Substitutions in an antibody Fv designed against Gar1

The target was Gar1, an H/ACA RNA-protein complex protein from a Candidatus Methanomethylophilaceae archaeon, possibly only one domain of it.

Target sequence: MDYLGEVETITHDGKIIVRAVTTPDVNNTVFDSLEHKIGTVKRVFGPVDSPYVTVLPTTKADLNGYLNKKTYFKGENRNGKDKGRRGRN

Starting antibody: VH: EVQLVQSGGGLVKPGGSLRLSCAASGITLSDYAMSWVRQAPGKGLEWVSVIFVEGSTYYADSVKGRFTISRDNSKNTLYLQMNSLRAEDTAVYYCARSSYDPSMPGVMEYWGQGTLVTVSS VL: DIQMTQSPSSLSASVGDRVTITCRASQSIRDLLNWYQQKPGKAPKLLIYAASNLQSGVPSRFSGSGSETEFTLTISSLHPDDFATYYCQQTYRLSSPTFGQGTKVEIK

Here is the predicted structure of the unmutated complex.
Amino acid sequence: MDYLGEVETITHDGKIIVRAVTTPDVNNTVFDSLEHKIGTVKRVFGPVDSPYVTVLPTTKADLNGYLNKKTYFKGENRNGKDKGRRGRN
Amino acid sequence: EVQLVQSGGGLVKPGGSLRLSCAASGITLSDYAMSWVRQAPGKGLEWVSVIFVEGSTYYADSVKGRFTISRDNSKNTLYLQMNSLRAEDTAVYYCARSSYDPSMPGVMEYWGQGTLVTVSS
Amino acid sequence: DIQMTQSPSSLSASVGDRVTITCRASQSIRDLLNWYQQKPGKAPKLLIYAASNLQSGVPSRFSGSGSETEFTLTISSLHPDDFATYYCQQTYRLSSPTFGQGTKVEIK
Repeated sequence: MDYLGEVETITHDGKIIVRAVTTPDVNNTVFDSLEHKIGTVKRVFGPVDSPYVTVLPTTKADLNGYLNKKTYFKGENRNGKDKGRRGRN
Repeated sequence: EVQLVQSGGGLVKPGGSLRLSCAASGITLSDYAMSWVRQAPGKGLEWVSVIFVEGSTYYADSVKGRFTISRDNSKNTLYLQMNSLRAEDTAVYYCARSSYDPSMPGVMEYWGQGTLVTVSS
Repeated sequence: DIQMTQSPSSLSASVGDRVTITCRASQSIRDLLNWYQQKPGKAPKLLIYAASNLQSGVPSRFSGSGSETEFTLTISSLHPDDFATYYCQQTYRLSSPTFGQGTKVEIK
């Protein structure tokens, strides 16, 4: 369970955007700094060394409470280690 | 007045087993991530294991497969079951509670007093 | 695992000295570094969290700085109470929050 980054914005359609320090895999679980599940990775975009991560939250309520909070994720980090985001297993 | 009272240490032979306890008062243990940290005589701190609020557990490679972290919420007590003990497991073992402050992720804010485990023939 | 390396391993200093201890991470950990103080026979005590934030009740002569891979703990003017061993810890990886090997500050 590694540091992902800080929440930068909440979209109008109820998604969480994290400014990340690493590249997670799609469907990795995202946690707050207290180890509560907050959602799953839907999409990764932007620069390789500071990507933006779209998180589908587990709840629609009170998402603005996540703004500027640190997040963590569970899963393999692909930044600099393999051939990209397409299938692995 | 958070208190973590440790017990269950002692002398054990190599290959033996021991269970350490860390009883909490002033808090509900299940609301926090809890860790075990050890310190061999004259050496530094070594993280051993963590149990997170949702119940997932992680271990240092040096103890994986031999040690099991658990908690009993009805007794407000954290445990470390240590099996297949080796001489290099000789240390003072601390339990520690992580902060619930989101600005202090994983910070070990409260510590027990430590319990000595000696693994010797 | 993320390796945390402290420098120096020990130092001798006099009351009133400025003391600087460094901690280097084997990869970037952003600001997710904490400092602890430990006196003989006692459990560690938190001094600084998130590289530079002073814990409540810790004297202002303690300060922390750095980010990414290199971090510094500074004691601006050493007091008798500050002779102890100091540890850094990363919380970038919560499933393996490793410590540095420690820096012992001794009376000269």

The site comprised strand residues Asp2, Tyr3, Lys69, Lys70, Tyr72 and Lys74, with loop residues Met1, Val21, Thr22 and Ser33 to His36. Below, H: and L: mark the antibody's heavy and light chains, and unprefixed residues belong to the target. Numbering is sequential along each chain. All structures and binding effects were computed rather than measured, and may be mistaken.

The first design carried H:p.Tyr100Ile in CDR-H3, where the tyrosine only grazed Leu34. The substitution was predicted to enhance affinity and became the running best. Isoleucine packed against Leu34, although L:Ser95 lost its packing with Met1. A branched aliphatic side chain probably fitted the leucine better than the ring had.

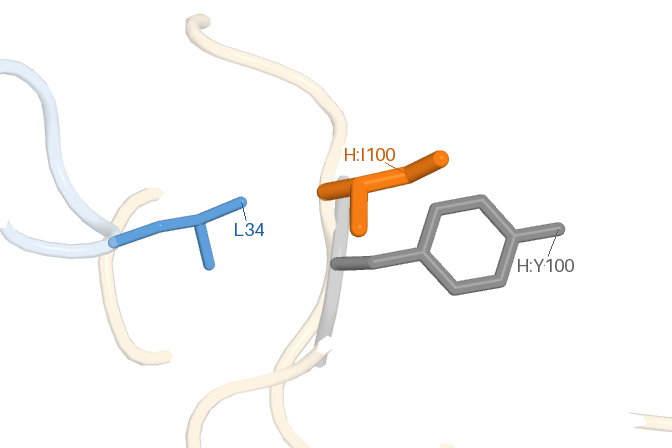
H:p.Tyr100Ile beside Leu34, with the old side chain gray, the new one orange and target residues blue. Here and below, any dashes link polar atoms that lie close in one sampled model; some don't hold up in repeat predictions, and the text doesn't count them.

L:p.Leu32Gln replaced a CDR-L1 leucine lying against Tyr3 and Lys70. Its predicted effect was to lower affinity sharply, and it was dropped. No reliable pose emerged, so new contacts could not be assigned. A polar amide may have been unsuited to the aromatic ring and the lysine's hydrocarbon stem.

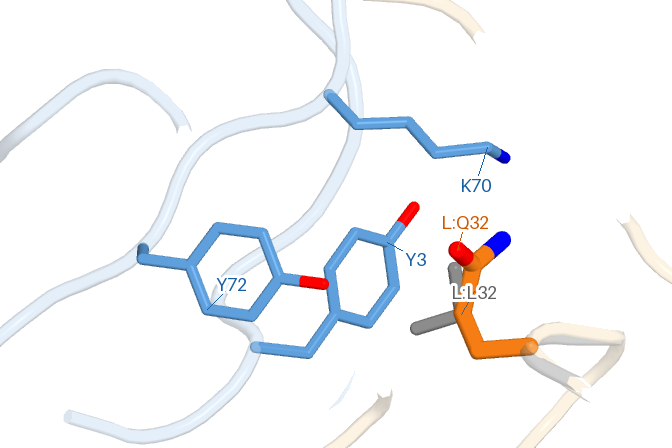
L:p.Leu32Gln laid onto the earlier pose, with Tyr3, Lys70 and Tyr72.

H:p.Glu54Ser changed a CDR-H2 glutamate that brushed Phe31, Glu35, His36 and Lys37. Under this substitution, predicted affinity moved far upward, giving a new running best. Serine packed against Glu35 and hydrogen-bonded to it, while H:Ser56 gained a hydrogen bond to Lys74. The likely benefit was exchanging a repelling negative charge for a small donor.

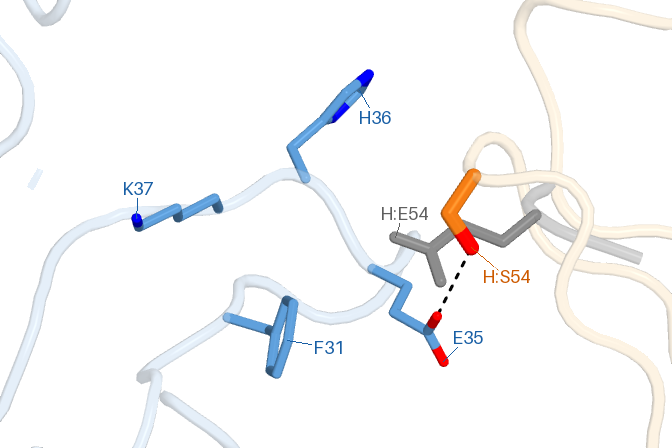
H:p.Glu54Ser with Phe31, Glu35, His36 and Lys37.

H:p.Met104Lys/L:p.Arg30His altered a CDR-H3 methionine with no steady target contact and a CDR-L1 arginine resting on Tyr3 and Val21. Placed in the running best, the pair shifted predicted binding favorably, and both were kept. Histidine retained the arginine's partners, and lysine found none. L:Tyr92 exchanged Val21 for Asp2, and H:Ser56 lost its bond to Lys74. These contacts did not explain the gain, and neither substitution could be credited alone.

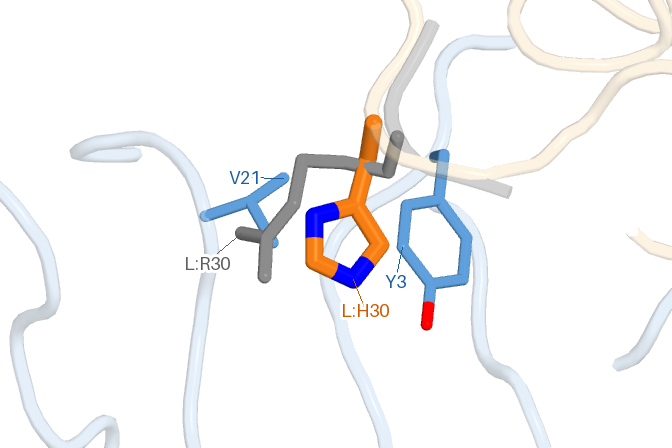
L:p.Arg30His with Tyr3 and Val21.

H:p.Ser54Lys/L:p.Arg93Phe replaced the serine bonded to Glu35 and a CDR-L3 arginine that packed and formed a salt bridge with Asp2. The substitutions reduced predicted affinity and were discarded. Lysine merely skimmed Glu35 and His36, phenylalanine touched Asp2 without the charge pairing, and L:Asp31 came close to the like-charged Glu6. Either lost polar bond could have accounted for the decline.

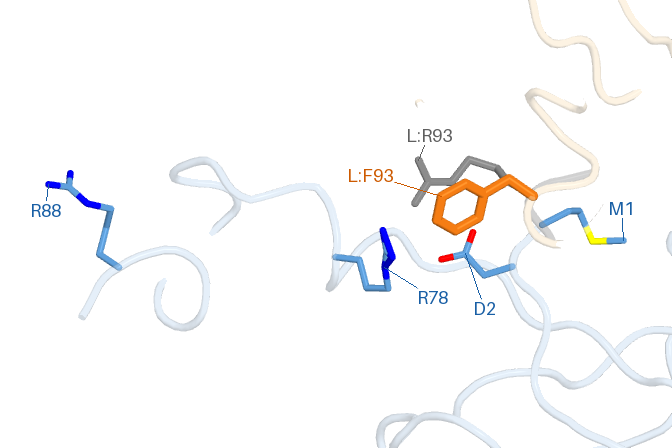
L:p.Arg93Phe with Met1, Asp2, Arg78 and Arg88.

L:p.Tyr92Glu changed a CDR-L3 tyrosine that packed against Asp2 and Tyr3 and shared a backbone hydrogen bond with Tyr3. Its modelled effect was to lower affinity, so it was not kept. The backbone bond survived, but the packing vanished, as did that of L:His30 with Tyr3 and L:Arg93 with Asp2. The ring probably supported this cluster, and an acid beside Asp2 may have added repulsion.

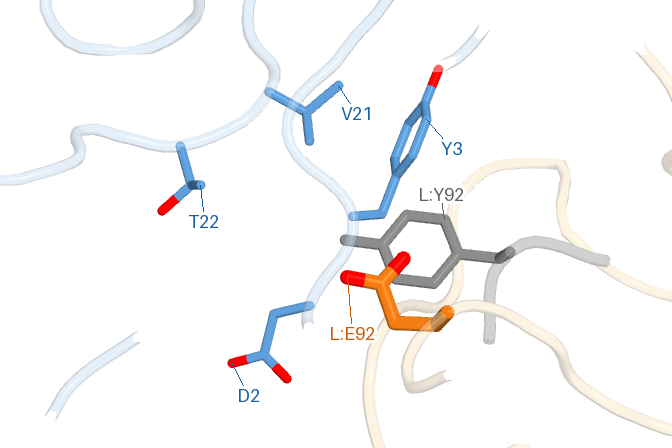
L:p.Tyr92Glu with Asp2, Tyr3, Val21 and Thr22.

H:p.Ser56Thr altered a CDR-H2 serine that by then hydrogen-bonded to Glu35. Under it, predicted affinity hardly moved, and the running best stood. Threonine kept the bond and added packing against Glu35, suggesting that its extra methyl group was accommodated but contributed little.

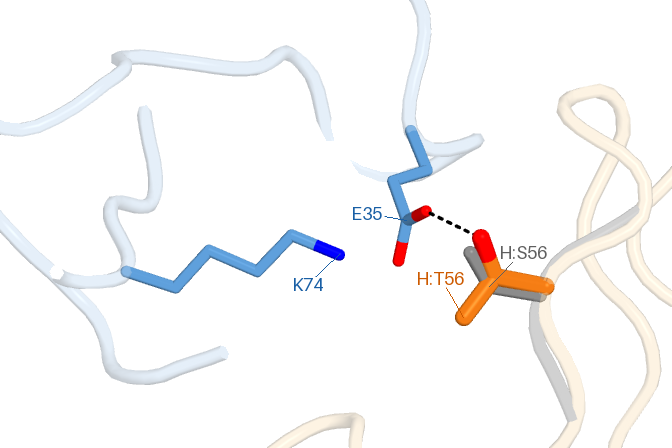
H:p.Ser56Thr with Glu35 and Lys74.

H:p.Phe52Tyr changed the CDR-H2 ring seated against Met1, Leu34 and Glu35. Placed in the running best, it left predicted binding about where it was and was not adopted. Tyrosine packed against the same residues, and its hydroxyl apparently found no useful partner.

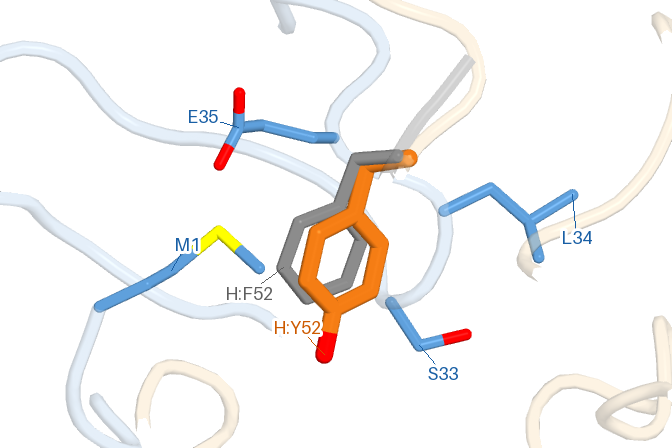
H:p.Phe52Tyr with Met1, Ser33, Leu34 and Glu35.

L:p.Asp31Thr replaced the CDR-L1 aspartate that formed a salt bridge with Lys70. The substitution was roughly neutral for predicted affinity and was not retained. Threonine made no lasting contact, L:His30 lost Tyr3, and L:Leu32 lost Lys70. The bridge seemed to be worth little overall, as can happen when water competes for surface charges.

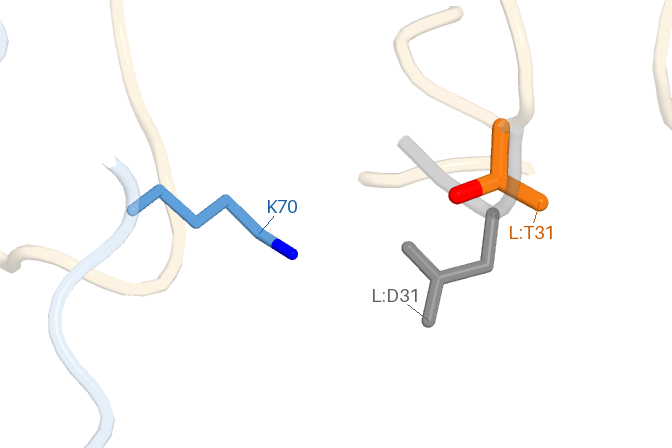
L:p.Asp31Thr with Lys70.

H:p.Pro102Thr/L:p.Leu32Val changed a CDR-H3 proline resting on Lys69 and the leucine against Tyr3 and Lys70. Together they kept predicted affinity essentially unchanged, and neither was carried forward. Threonine touched Asp32, and valine held only Tyr3. H:Asp101 gained a salt bridge with Lys69, while H:Tyr58 lost its hydrogen bond to Glu35 and H:Ile100 its packing with Leu34. Gains and losses may have cancelled. Unlike glutamine, valine kept L:32 nonpolar, which could explain why it was tolerated in this pair.

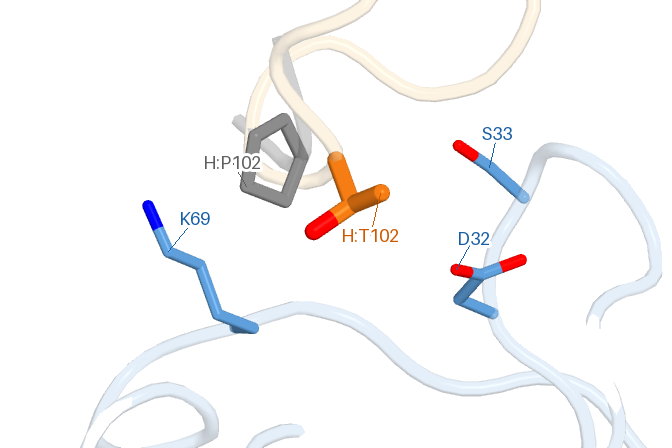
H:p.Pro102Thr with Asp32, Ser33 and Lys69.

H:p.Val53Thr/L:p.His30Ser replaced a CDR-H2 valine, which packed against Leu34 and His36 and bonded backbone to backbone with Leu34, and the histidine on Tyr3 and Val21. Under the pair, predicted affinity moved downward, so the running best remained. Threonine only grazed the valine's partners, serine reached Tyr3 but not Val21, and H:Ser54 stopped packing against Glu35. Both patches loosened, and this design alone could not separate the causes.

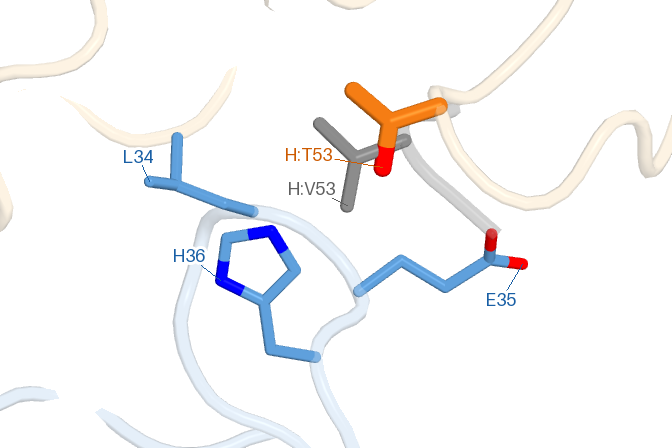
H:p.Val53Thr with Leu34, Glu35 and His36.

H:p.Phe52Leu returned to the ring against Met1, Leu34 and Glu35. Placed in the running best, it shifted predicted binding unfavorably and was dropped. Leucine touched only Glu35, H:Val53 lost its backbone bond and packing with Leu34, and H:Ser54 lost its bond to Glu35. Since tyrosine had been tolerated, an aromatic ring probably helped seat the whole loop.

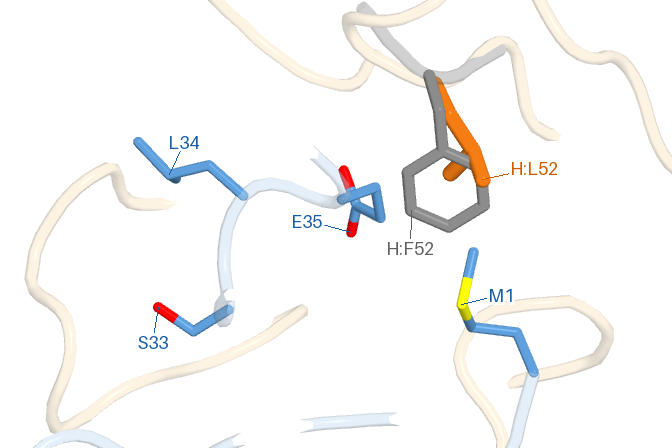
H:p.Phe52Leu with Met1, Ser33, Leu34 and Glu35.

L:p.Gln27Trp changed a CDR-L1 glutamine with no persistent target contact. The substitution was predicted to be about neutral for affinity and was not kept. Tryptophan also made no steady contact, so the added bulk presumably lay outside the interface.

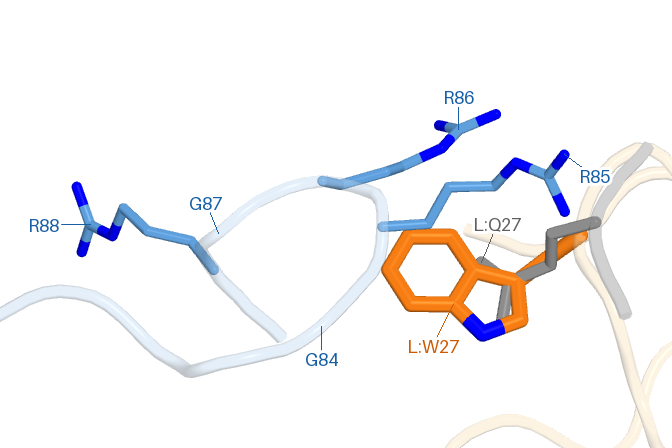
L:p.Gln27Trp with the target stretch from Gly84 to Arg88.

H:p.Pro102Trp replaced the proline on Lys69. It kept computed affinity nearly unchanged, and the running best stayed. Tryptophan packed against Asn68 as well as Lys69, while L:Leu32 lost Lys70. The position seemed to have room for a large side chain without rewarding it.

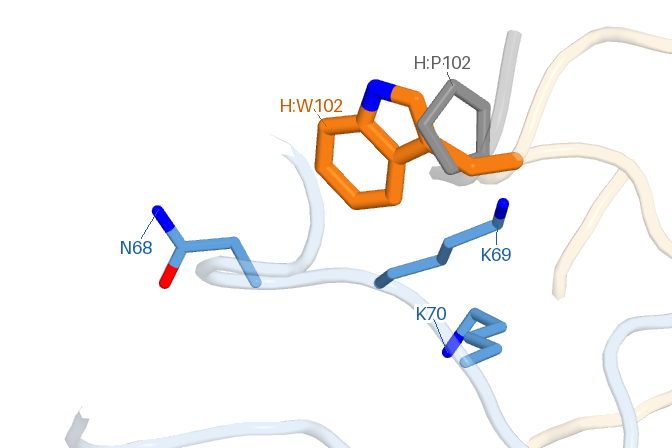
H:p.Pro102Trp with Asn68, Lys69 and Lys70.

H:p.Val53Thr, now alone, changed the valine against Leu34 and His36. Under it, predicted affinity scarcely moved, and it was not adopted. Threonine preserved the packing and backbone bond, adding hydrogen bonds to His36 and the Leu34 backbone that may only have repaid the cost of burying its hydroxyl. This suggested that the earlier pair's decline came from L:p.His30Ser, or from the combination.

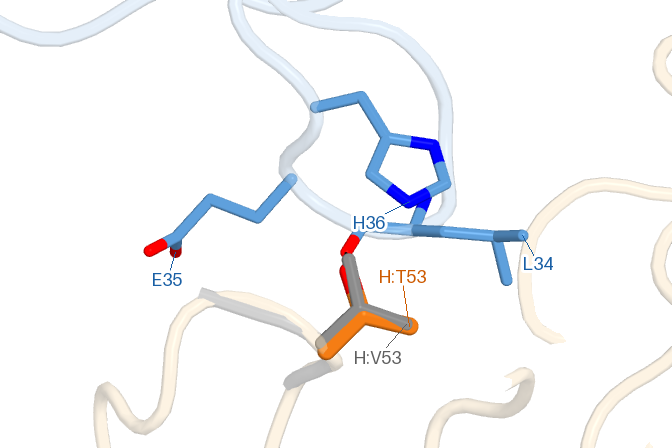
H:p.Val53Thr with Leu34, Glu35 and His36.

The overall best carried H:p.Glu54Ser/H:p.Tyr100Ile/H:p.Met104Lys/L:p.Arg30His. It was predicted to bind far better than the starting antibody, with a confidently modelled interface.

Final antibody: VH: EVQLVQSGGGLVKPGGSLRLSCAASGITLSDYAMSWVRQAPGKGLEWVSVIFVSGSTYYADSVKGRFTISRDNSKNTLYLQMNSLRAEDTAVYYCARSSIDPSKPGVMEYWGQGTLVTVSS VL: DIQMTQSPSSLSASVGDRVTITCRASQSIHDLLNWYQQKPGKAPKLLIYAASNLQSGVPSRFSGSGSETEFTLTISSLHPDDFATYYCQQTYRLSSPTFGQGTKVEIK

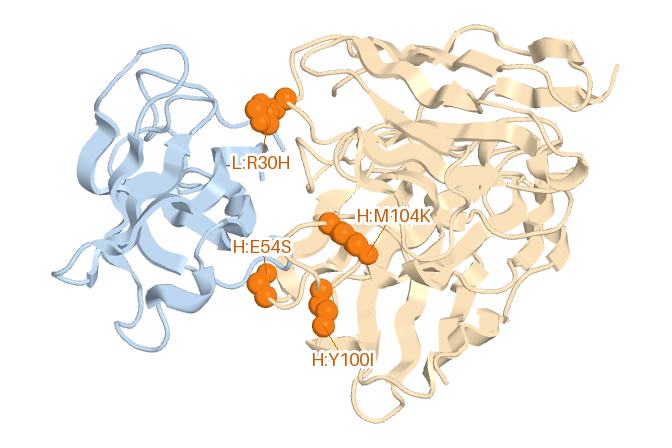
The final complex, with the target pale blue, the binder pale orange and side chains differing from the start as orange spheres.

Around Leu34 and Glu35, the predictions favored an aromatic ring at H:52, valine or threonine at H:53, a small hydrogen-bond donor at H:54 and isoleucine at H:100. Hydroxyls at H:54, H:56 and H:58 converged on Glu35, with H:Tyr58 also reaching Lys74.

Around Asp2 and Tyr3, they favored tyrosine at L:92, a nonpolar residue at L:32 and probably a side chain at L:30 large enough to reach Val21. L:Arg93 paired with Asp2, though its contribution was never isolated. Backbone bonds from CDR-L3 to Met1, Tyr3 and Tyr72, and H:Pro105 against Lys70 and Tyr72, completed the interface. L:27, L:31 and H:102 tolerated the changes tried. The predictions argued against acids at H:54 or L:92, glutamine at L:32 and loss of the ring at H:52, and extra contacts alone did not reliably improve modelled binding.